# Reading a minibinder's interface with FosA

The target is FosA, a bacterial glutathione transferase that inactivates the antibiotic fosfomycin. Every structure and binding outcome here is a computational estimate, and none has been measured.

Target sequence: MTRVRGLNHVTLAVADVDRAVAFYRDLLGFRLRALWPEGAYLEAGPLWLCLSHDPAAAGQTRADYTHIAFDVAAEAFDELASQVAQAAPIWRENRSEGKSLYVLDPDGHKIELHDGSLESRLAAYRRDPCKGVTVFD

Starting design: RRRRLRRELYRRYIRYFEGDEGIEELEEFLEEIEEELGNSEDEEDREVYRIYRVFIRRLIARRRRRQ

This is the structural model for those sequences.
């Protein structure tokens, strides 16, 4: 079948590779798989995260809502979110179904930790059809 | 096993990374890491210390070039 099969990886431009690795590996719990002067590869379950050194990344934060959400097991969410919220700036209050924490990484990338799924979100909309969301199967 | 060591070292490293501490404070931190590596029997702890040894050595090298 000719189609996209999923997310292969995400690449983030970072001003300092070691700082970013410390954040993703030791605060968020990613596994470091490769490290070199200009980059790193990390993983979290099926996710492949690439960090790529780019001096132009310093001090840049998007103004809009564009962000990446990482999956966190429901039973681990509260403890992880508590630790992350103490160490990273929050950029948004959660207003959606499921538990979420919205923080900036060290380079100003907008990220989210989320314990829910697309299916749990769609189930919530099915229970409350007054919200005007059309759900497809 | 829960790994509070990862988060503790992360917080210490970021404080030095973003702070104005001199090379002497960074070298003291590096010596502490070397001592823990020599004394630790936990392989997961040793892995964390090895990584921060790399990070601190690079941070020292950068500050020497800027100083």
């Amino acid at each position: 079948m000719t189609r996209v099969r999923g997310l292969n990886h995400v690449t983030l431009a970072v001003a300092d590779v070691d700082r970013a690795v410390a954040f993703y590996r030791d605060l968020l719990g990613f596994r470091l798989r490769a490290l070199w002067p200009e980059g790193a590869y990390l993983e979290a379950g099926p996710l492949w995260l690439c960090l790529s050194h780019d001096p132009a990344a310093a001090g840049q934060t998007r103004a809009d809502y564009t962000h990446i959400a990482f999956d966190v097991a429901a039973e681990a969410f509260d403890e992880l979110a508590s630790q992350v919220a103490q160490a990273a700036p929050i950029w948004r209050e959660n207003r959606s179904e499921g538990k979420s924490l919205y923080v900036l990484d060290p380079d100003g990338h907008k990220i989210e930790l989320h314990d829910g799924s697309l299916e749990s979100r769609l189930a919530a909309y099915r229970r409350d059809p007054c919200k005007g969301v059309t759900v497809f199967d | 096993r829960r790994r509070r060591l990862r988060r503790e070292l992360y917080r210490r490293y970021i404080r030095y990374f973003e702070g104005d501490e001199g090379i002497e404070e960074l070298e003291e931190f590096l010596e502490e890491i070397e001592e823990e590596l020599g004394n630790s029997e936990d392989e997961e702890d040793r892995e964390v210390y090895r990584i921060y040894r790399v990070f601190i050595r690079r941070l020292i090298a950068r500050r020497r070039r800027r100083q």

This 67-residue minibinder lays its helices 1 and 3 against a target helix spanning D18 to L27. The binder's Y10, Y13, Y52 and F55 gather around the target's A22, while its R58 and R62 reach an acidic patch formed by the target's D16 and D18.

Each candidate makes one substitution in the running best and is compared with it. Only improvements carry forward.

## Along helices 1 and 3

The binder's F55 rests on the target's D18, V21 and A22. Would F55→L be a step backward?

Prediction: Yes, binding worsens sharply. The candidate has no reliable docked pose, suggesting that leucine cannot replace the broad ring on this patch.

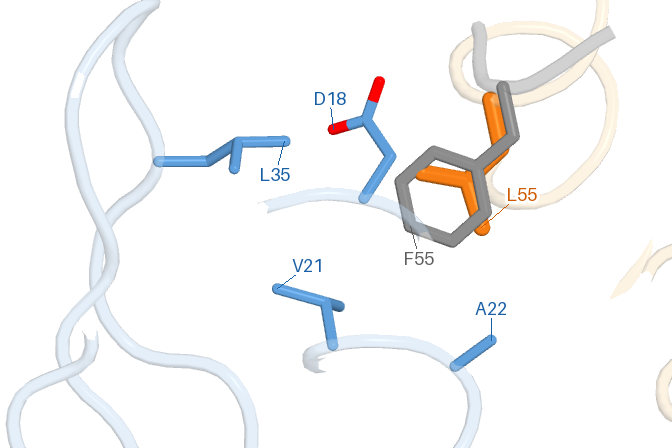
F55→L beside the target's D18, V21 and A22, with the old side chain gray, the new one orange and target residues blue. These views use one predicted model apiece and draw its polar contacts as dashes; some don't hold up in repeat predictions, and the text doesn't count them.

The binder's R6 leans on the target's D26, close to the like-charged R25. Does R6→A enhance binding?

Prediction: No, binding is essentially unaltered. Alanine still touches D26, and relief from repulsion may offset the loss of the longer side chain.

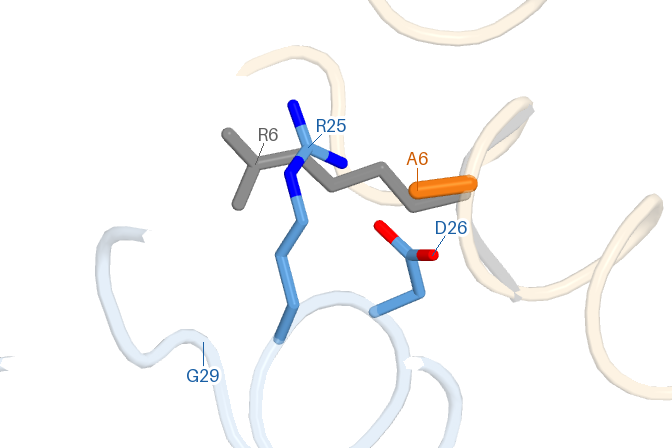
R6→A near the target's R25 and D26.

The binder's R11 makes hydrogen bonds to the target's Q83, including its backbone. What happens to affinity with R11→Q?

Prediction: Affinity holds steady. Glutamine finds no lasting contact, so those bonds appear to contribute little.

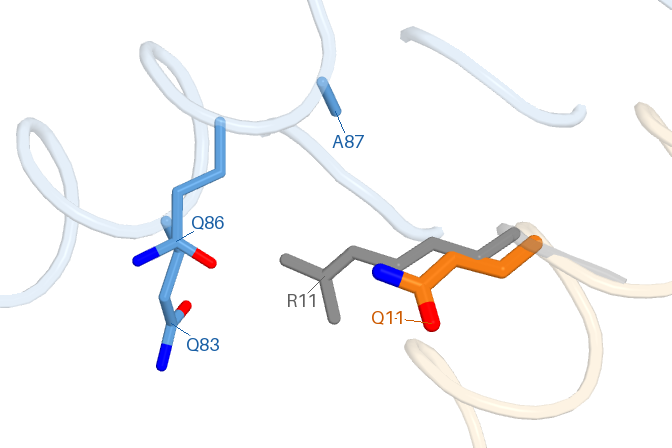
R11→Q near the target's Q83, Q86 and A87.

The binder's R62 forms salt bridges with the target's D16 and D18. Is the R62→H candidate stronger, weaker or unchanged?

Prediction: A weaker binder. Its placement becomes uncertain. Histidine is shorter and mostly neutral, probably a poor partner for two carboxylates.

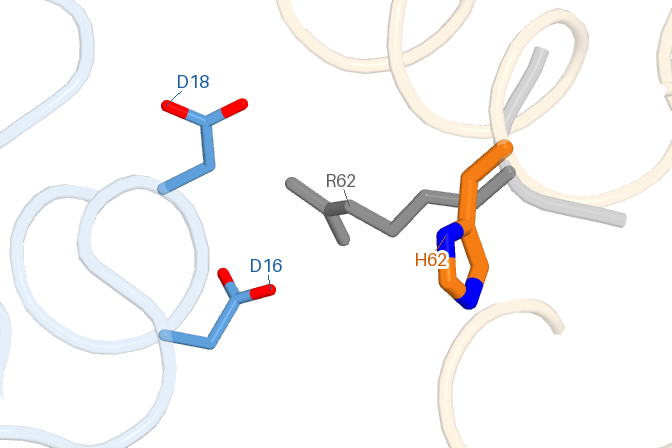
R62→H near the target's D16 and D18.

Next door, the binder's R63 has no stable contact with the target. Would R63→L set the design back?

Prediction: No, it is a step forward, and R63→L joins the running best. Leucine makes no stable contact either. Elsewhere, the binder's Y13 and I14 now meet the target's R19, while its E47 and I51 let go of the target's R25. Any effect seems indirect, and the contacts do not reveal its cause.

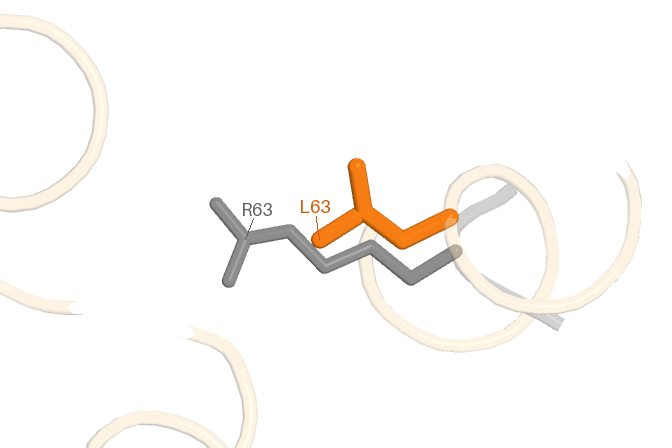
R63→L, with no target residue close enough to draw.

## The contact face of helix 1

The binder's R7 now lies against the target's L27 and Q83 and hydrogen-bonds to the L27 backbone. Does R7→L improve binding?

Prediction: Yes, it enhances binding, and the substitution is kept. Leucine preserves both packing contacts. The binder's R3 picks up hydrogen bonds to the L27 backbone and Q83, while its R11 loses one to Q83. A nonpolar side chain plausibly suits the surface of L27, with R3 taking over the polar work.

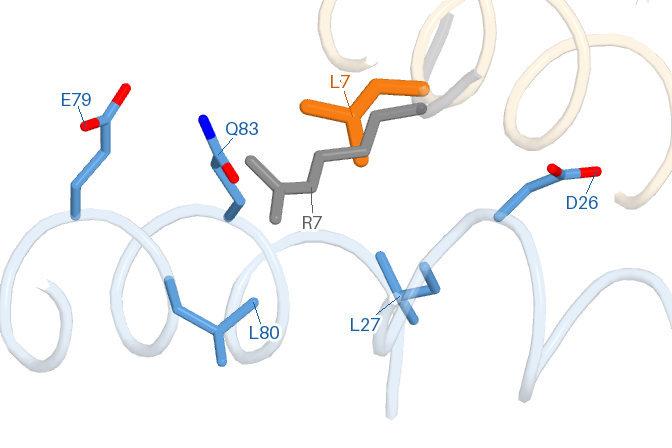
R7→L near the target's L27, L80 and Q83.

The binder's Y10 nestles against the target's A22, F23 and L27. How does affinity respond to Y10→V?

Prediction: Affinity falls steeply. No convincing complex emerges, probably because valine is too short to cover this hydrophobic patch.

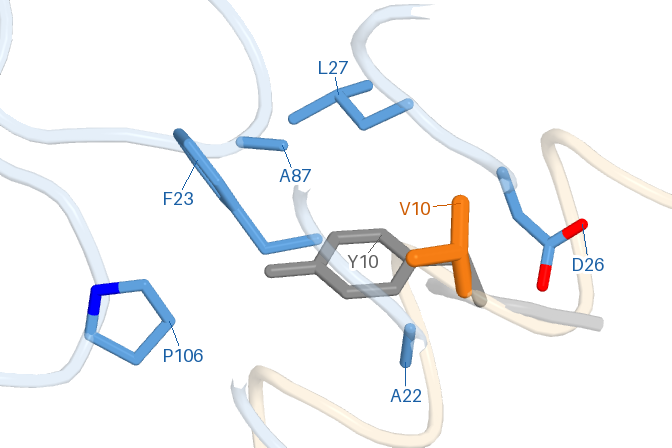
Y10→V near the target's A22, F23 and L27.

The binder's I14 presses against the target's R19. Which bin does I14→Q belong in: stronger, weaker or no change?

Prediction: A much weaker binder. The model cannot place it with confidence. Arginine has a nonpolar stalk beneath its charged tip, and isoleucine may fit against it better than a polar amide does.

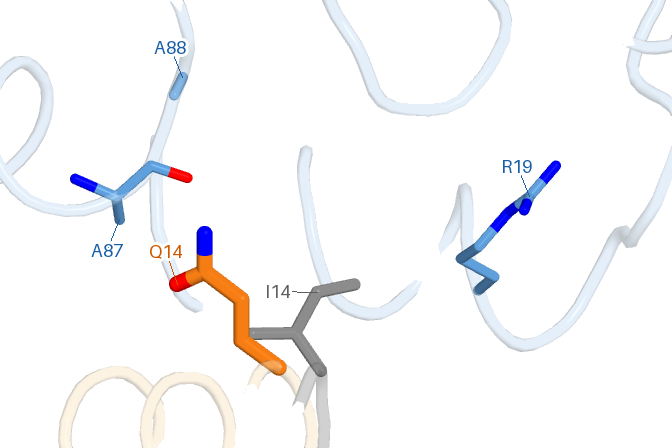
I14→Q laid onto the earlier design's pose, near the target's R19 and A87.

The binder's F17 also rests on the target's R19. Would F17→R be a step backward?

Prediction: Yes, binding worsens. The new arginine forms a salt bridge with the target's D16 and still touches R19, but brings two positive charges together. The binder's Y13 and I14 lose R19, though its E47 regains the target's R25. Repulsion and lost packing seem to outweigh the added salt bridges.

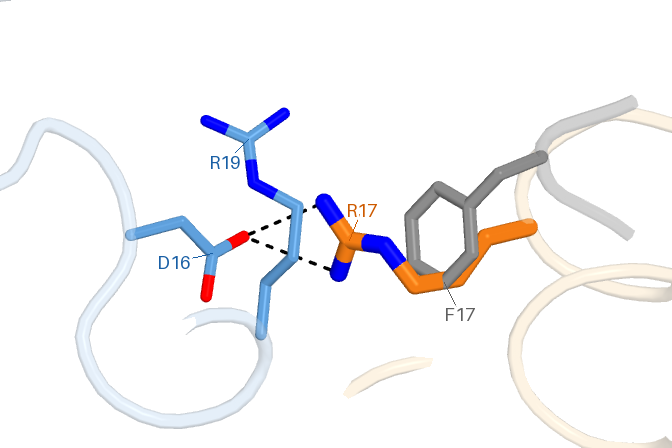
F17→R near the target's D16 and R19, with the old binder laid onto the new pose.

The binder's Y13 covers the target's R19 and A22. Does Y13→E strengthen binding?

Prediction: No, it greatly reduces binding. The pose shifts, leaving glutamate near the target's negatively charged D26. New packing appears elsewhere, but the binder's R3 loses its bond to the target's L27 and its R6 leaves D26. Losing the ring and adding an unfavorable charge may both contribute.

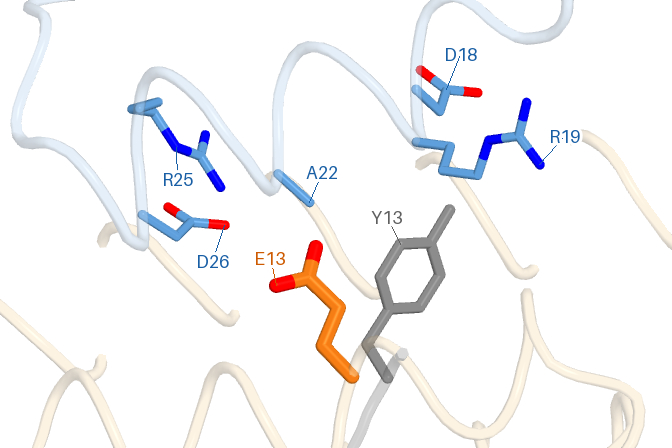
Y13→E near the target's R19, A22 and D26.

Back at the binder's Y10, which sits on the target's A22, F23 and L27, what does Y10→W do to affinity?

Prediction: Affinity falls. Tryptophan keeps all three contacts and adds the target's A87, but the binder's I14 comes off the target's R19. The larger ring may disturb neighboring packing, so this site seems to have an upper size limit as well as a lower one.

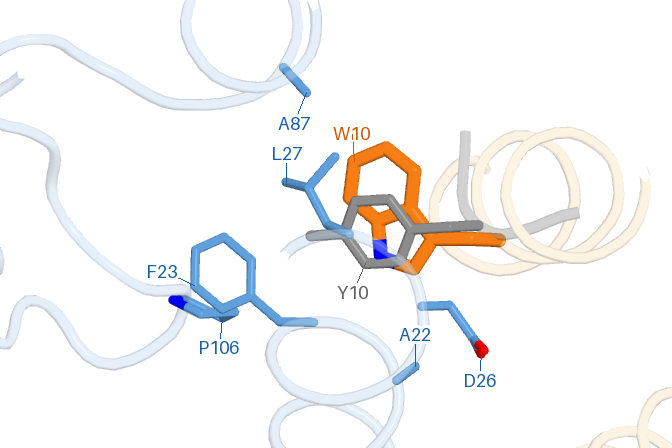
Y10→W near the target's A22, F23, L27 and A87.

## Around the target's R25

The binder's V48 only grazes the target's R25. Does V48→T make a stronger binder, a weaker one or no difference?

Prediction: A stronger binder, which becomes the running best. Threonine hydrogen-bonds to R25. It has nearly valine's shape, so the likely benefit is a hydroxyl that gives arginine a partner without adding bulk.

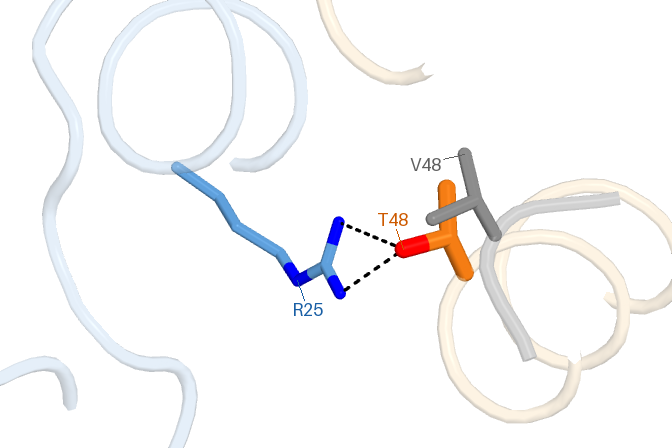
V48→T beside the target's R25.

The binder's R6 remains near the charge of the target's R25, but now also hydrogen-bonds to its backbone and forms a salt bridge with the neighboring D26. Would R6→A be a step backward in this setting?

Prediction: Yes, binding worsens. Alanine retains only the packing against D26. The same substitution was neutral earlier, presumably because R6 had not yet formed these polar bonds. A residue's value can change as the design around it changes.

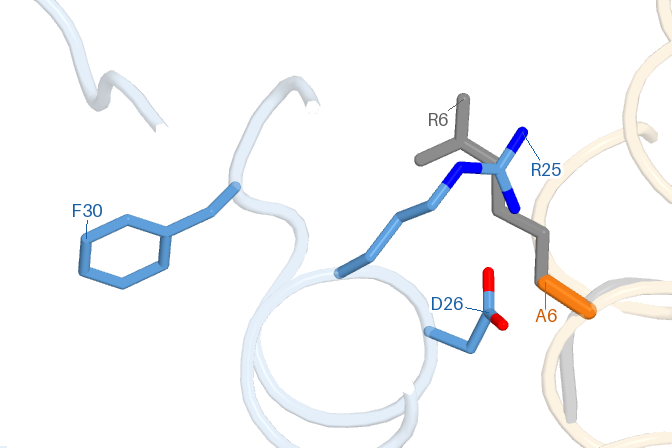
R6→A near the target's R25, D26 and F30.

The binder's E47 forms a salt bridge with the target's R25. Does E47→I enhance binding?

Prediction: No, binding stays about the same. Isoleucine merely brushes R25. The bridge appears dispensable, perhaps because R25 has other partners nearby.

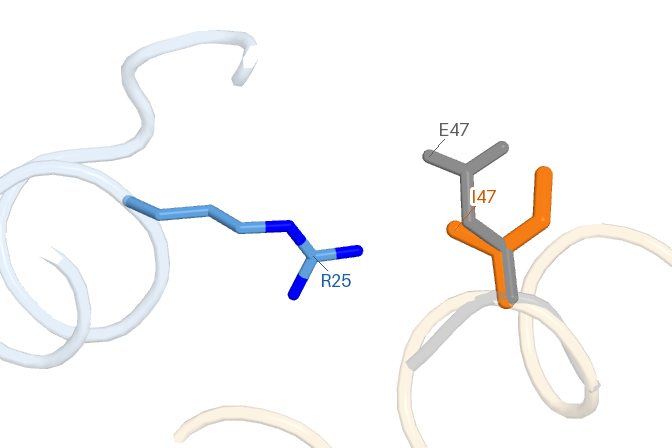
E47→I beside the target's R25.

## The patch around A22 and a binder loop

The binder's F55 still spans the target's D18, V21 and A22. What happens to affinity with F55→N?

Prediction: Affinity drops sharply, and no dependable pose remains. With both nonpolar leucine and polar asparagine faring badly, the size and flat face of the ring probably matter.

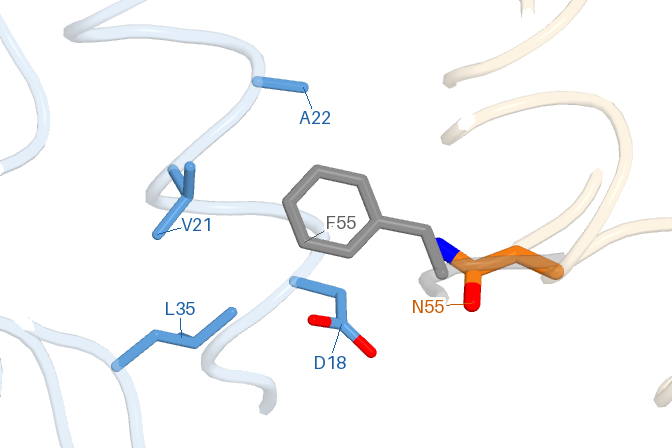
F55→N near the target's D18, V21 and A22.

The binder's Y10 still contacts the target's A22, F23 and L27. Where does Y10→F land: stronger, weaker or no change?

Prediction: No real change. Phenylalanine keeps the same three contacts. Taken with valine and tryptophan, this suggests that a single aromatic ring fits best and the hydroxyl is optional.

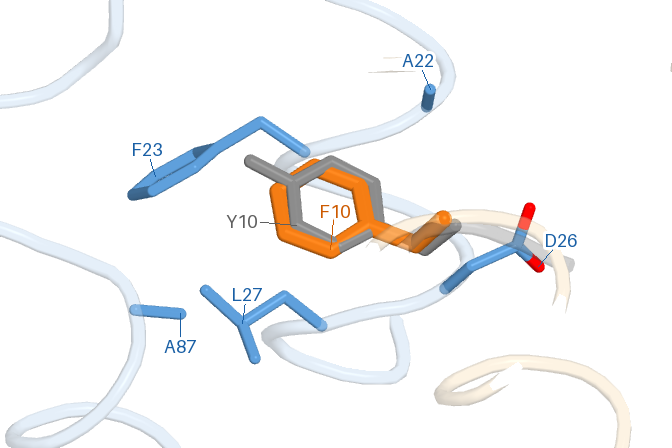
Y10→F near the target's A22, F23 and L27.

The binder's G19 sits in a loop and makes no lasting contact with the target. Would G19→I be a step backward?

Prediction: No, more like standing still. Isoleucine does not engage the target either, and the loop apparently tolerates it.

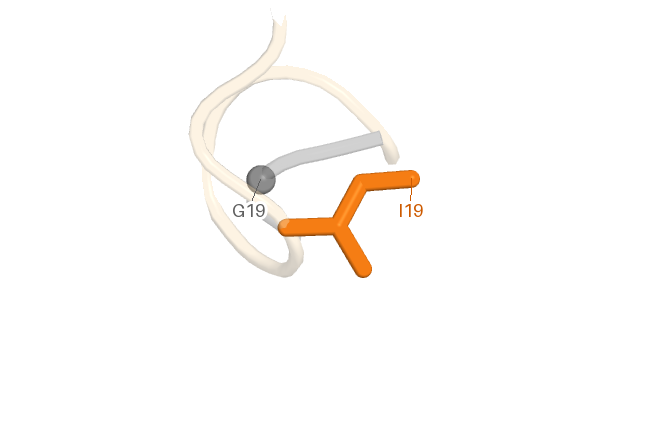
G19→I, with no target residue close enough to draw.

## What FosA wants from a binder

The best design overall combines R63→L, R7→L and V48→T. It has a confidently modelled interface and is predicted to bind far better than the starting design.

Final design: RRRRLRLELYRRYIRYFEGDEGIEELEEFLEEIEEELGNSEDEEDRETYRIYRVFIRRLIARLRRRQ

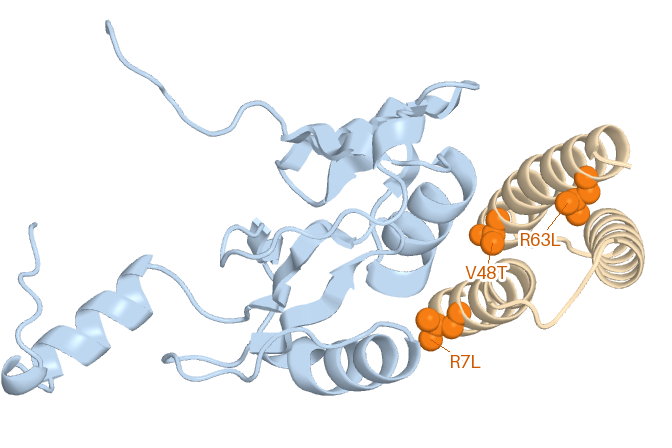
The whole final complex, with the target pale blue, the binder pale orange and side chains that differ from the start as orange spheres.

The predictions favor an aromatic center over the target's V21, A22, F23 and L27: phenylalanine at binder position 55, tyrosine or phenylalanine at 10, and tyrosine at 13. The binder's Y52 also contacts this region but is untested. Beside the center, they favor the binder's I14 and F17 against the target's R19, and its L7 against the target's L27.

Around the rim, they favor arginine at binder position 62 for the acidic patch, threonine at 48 for the target's R25, and arginine at 6 once it bonds to the target's R25 backbone and D26. Leucine at binder position 63 helps without evident contact, while positions 11, 19 and 47 tolerate the substitutions tried.

The predictions argue against replacing the central rings with smaller side chains, enlarging position 10 to tryptophan, putting a polar amide at 14, or setting like charges against the target from positions 13 and 17.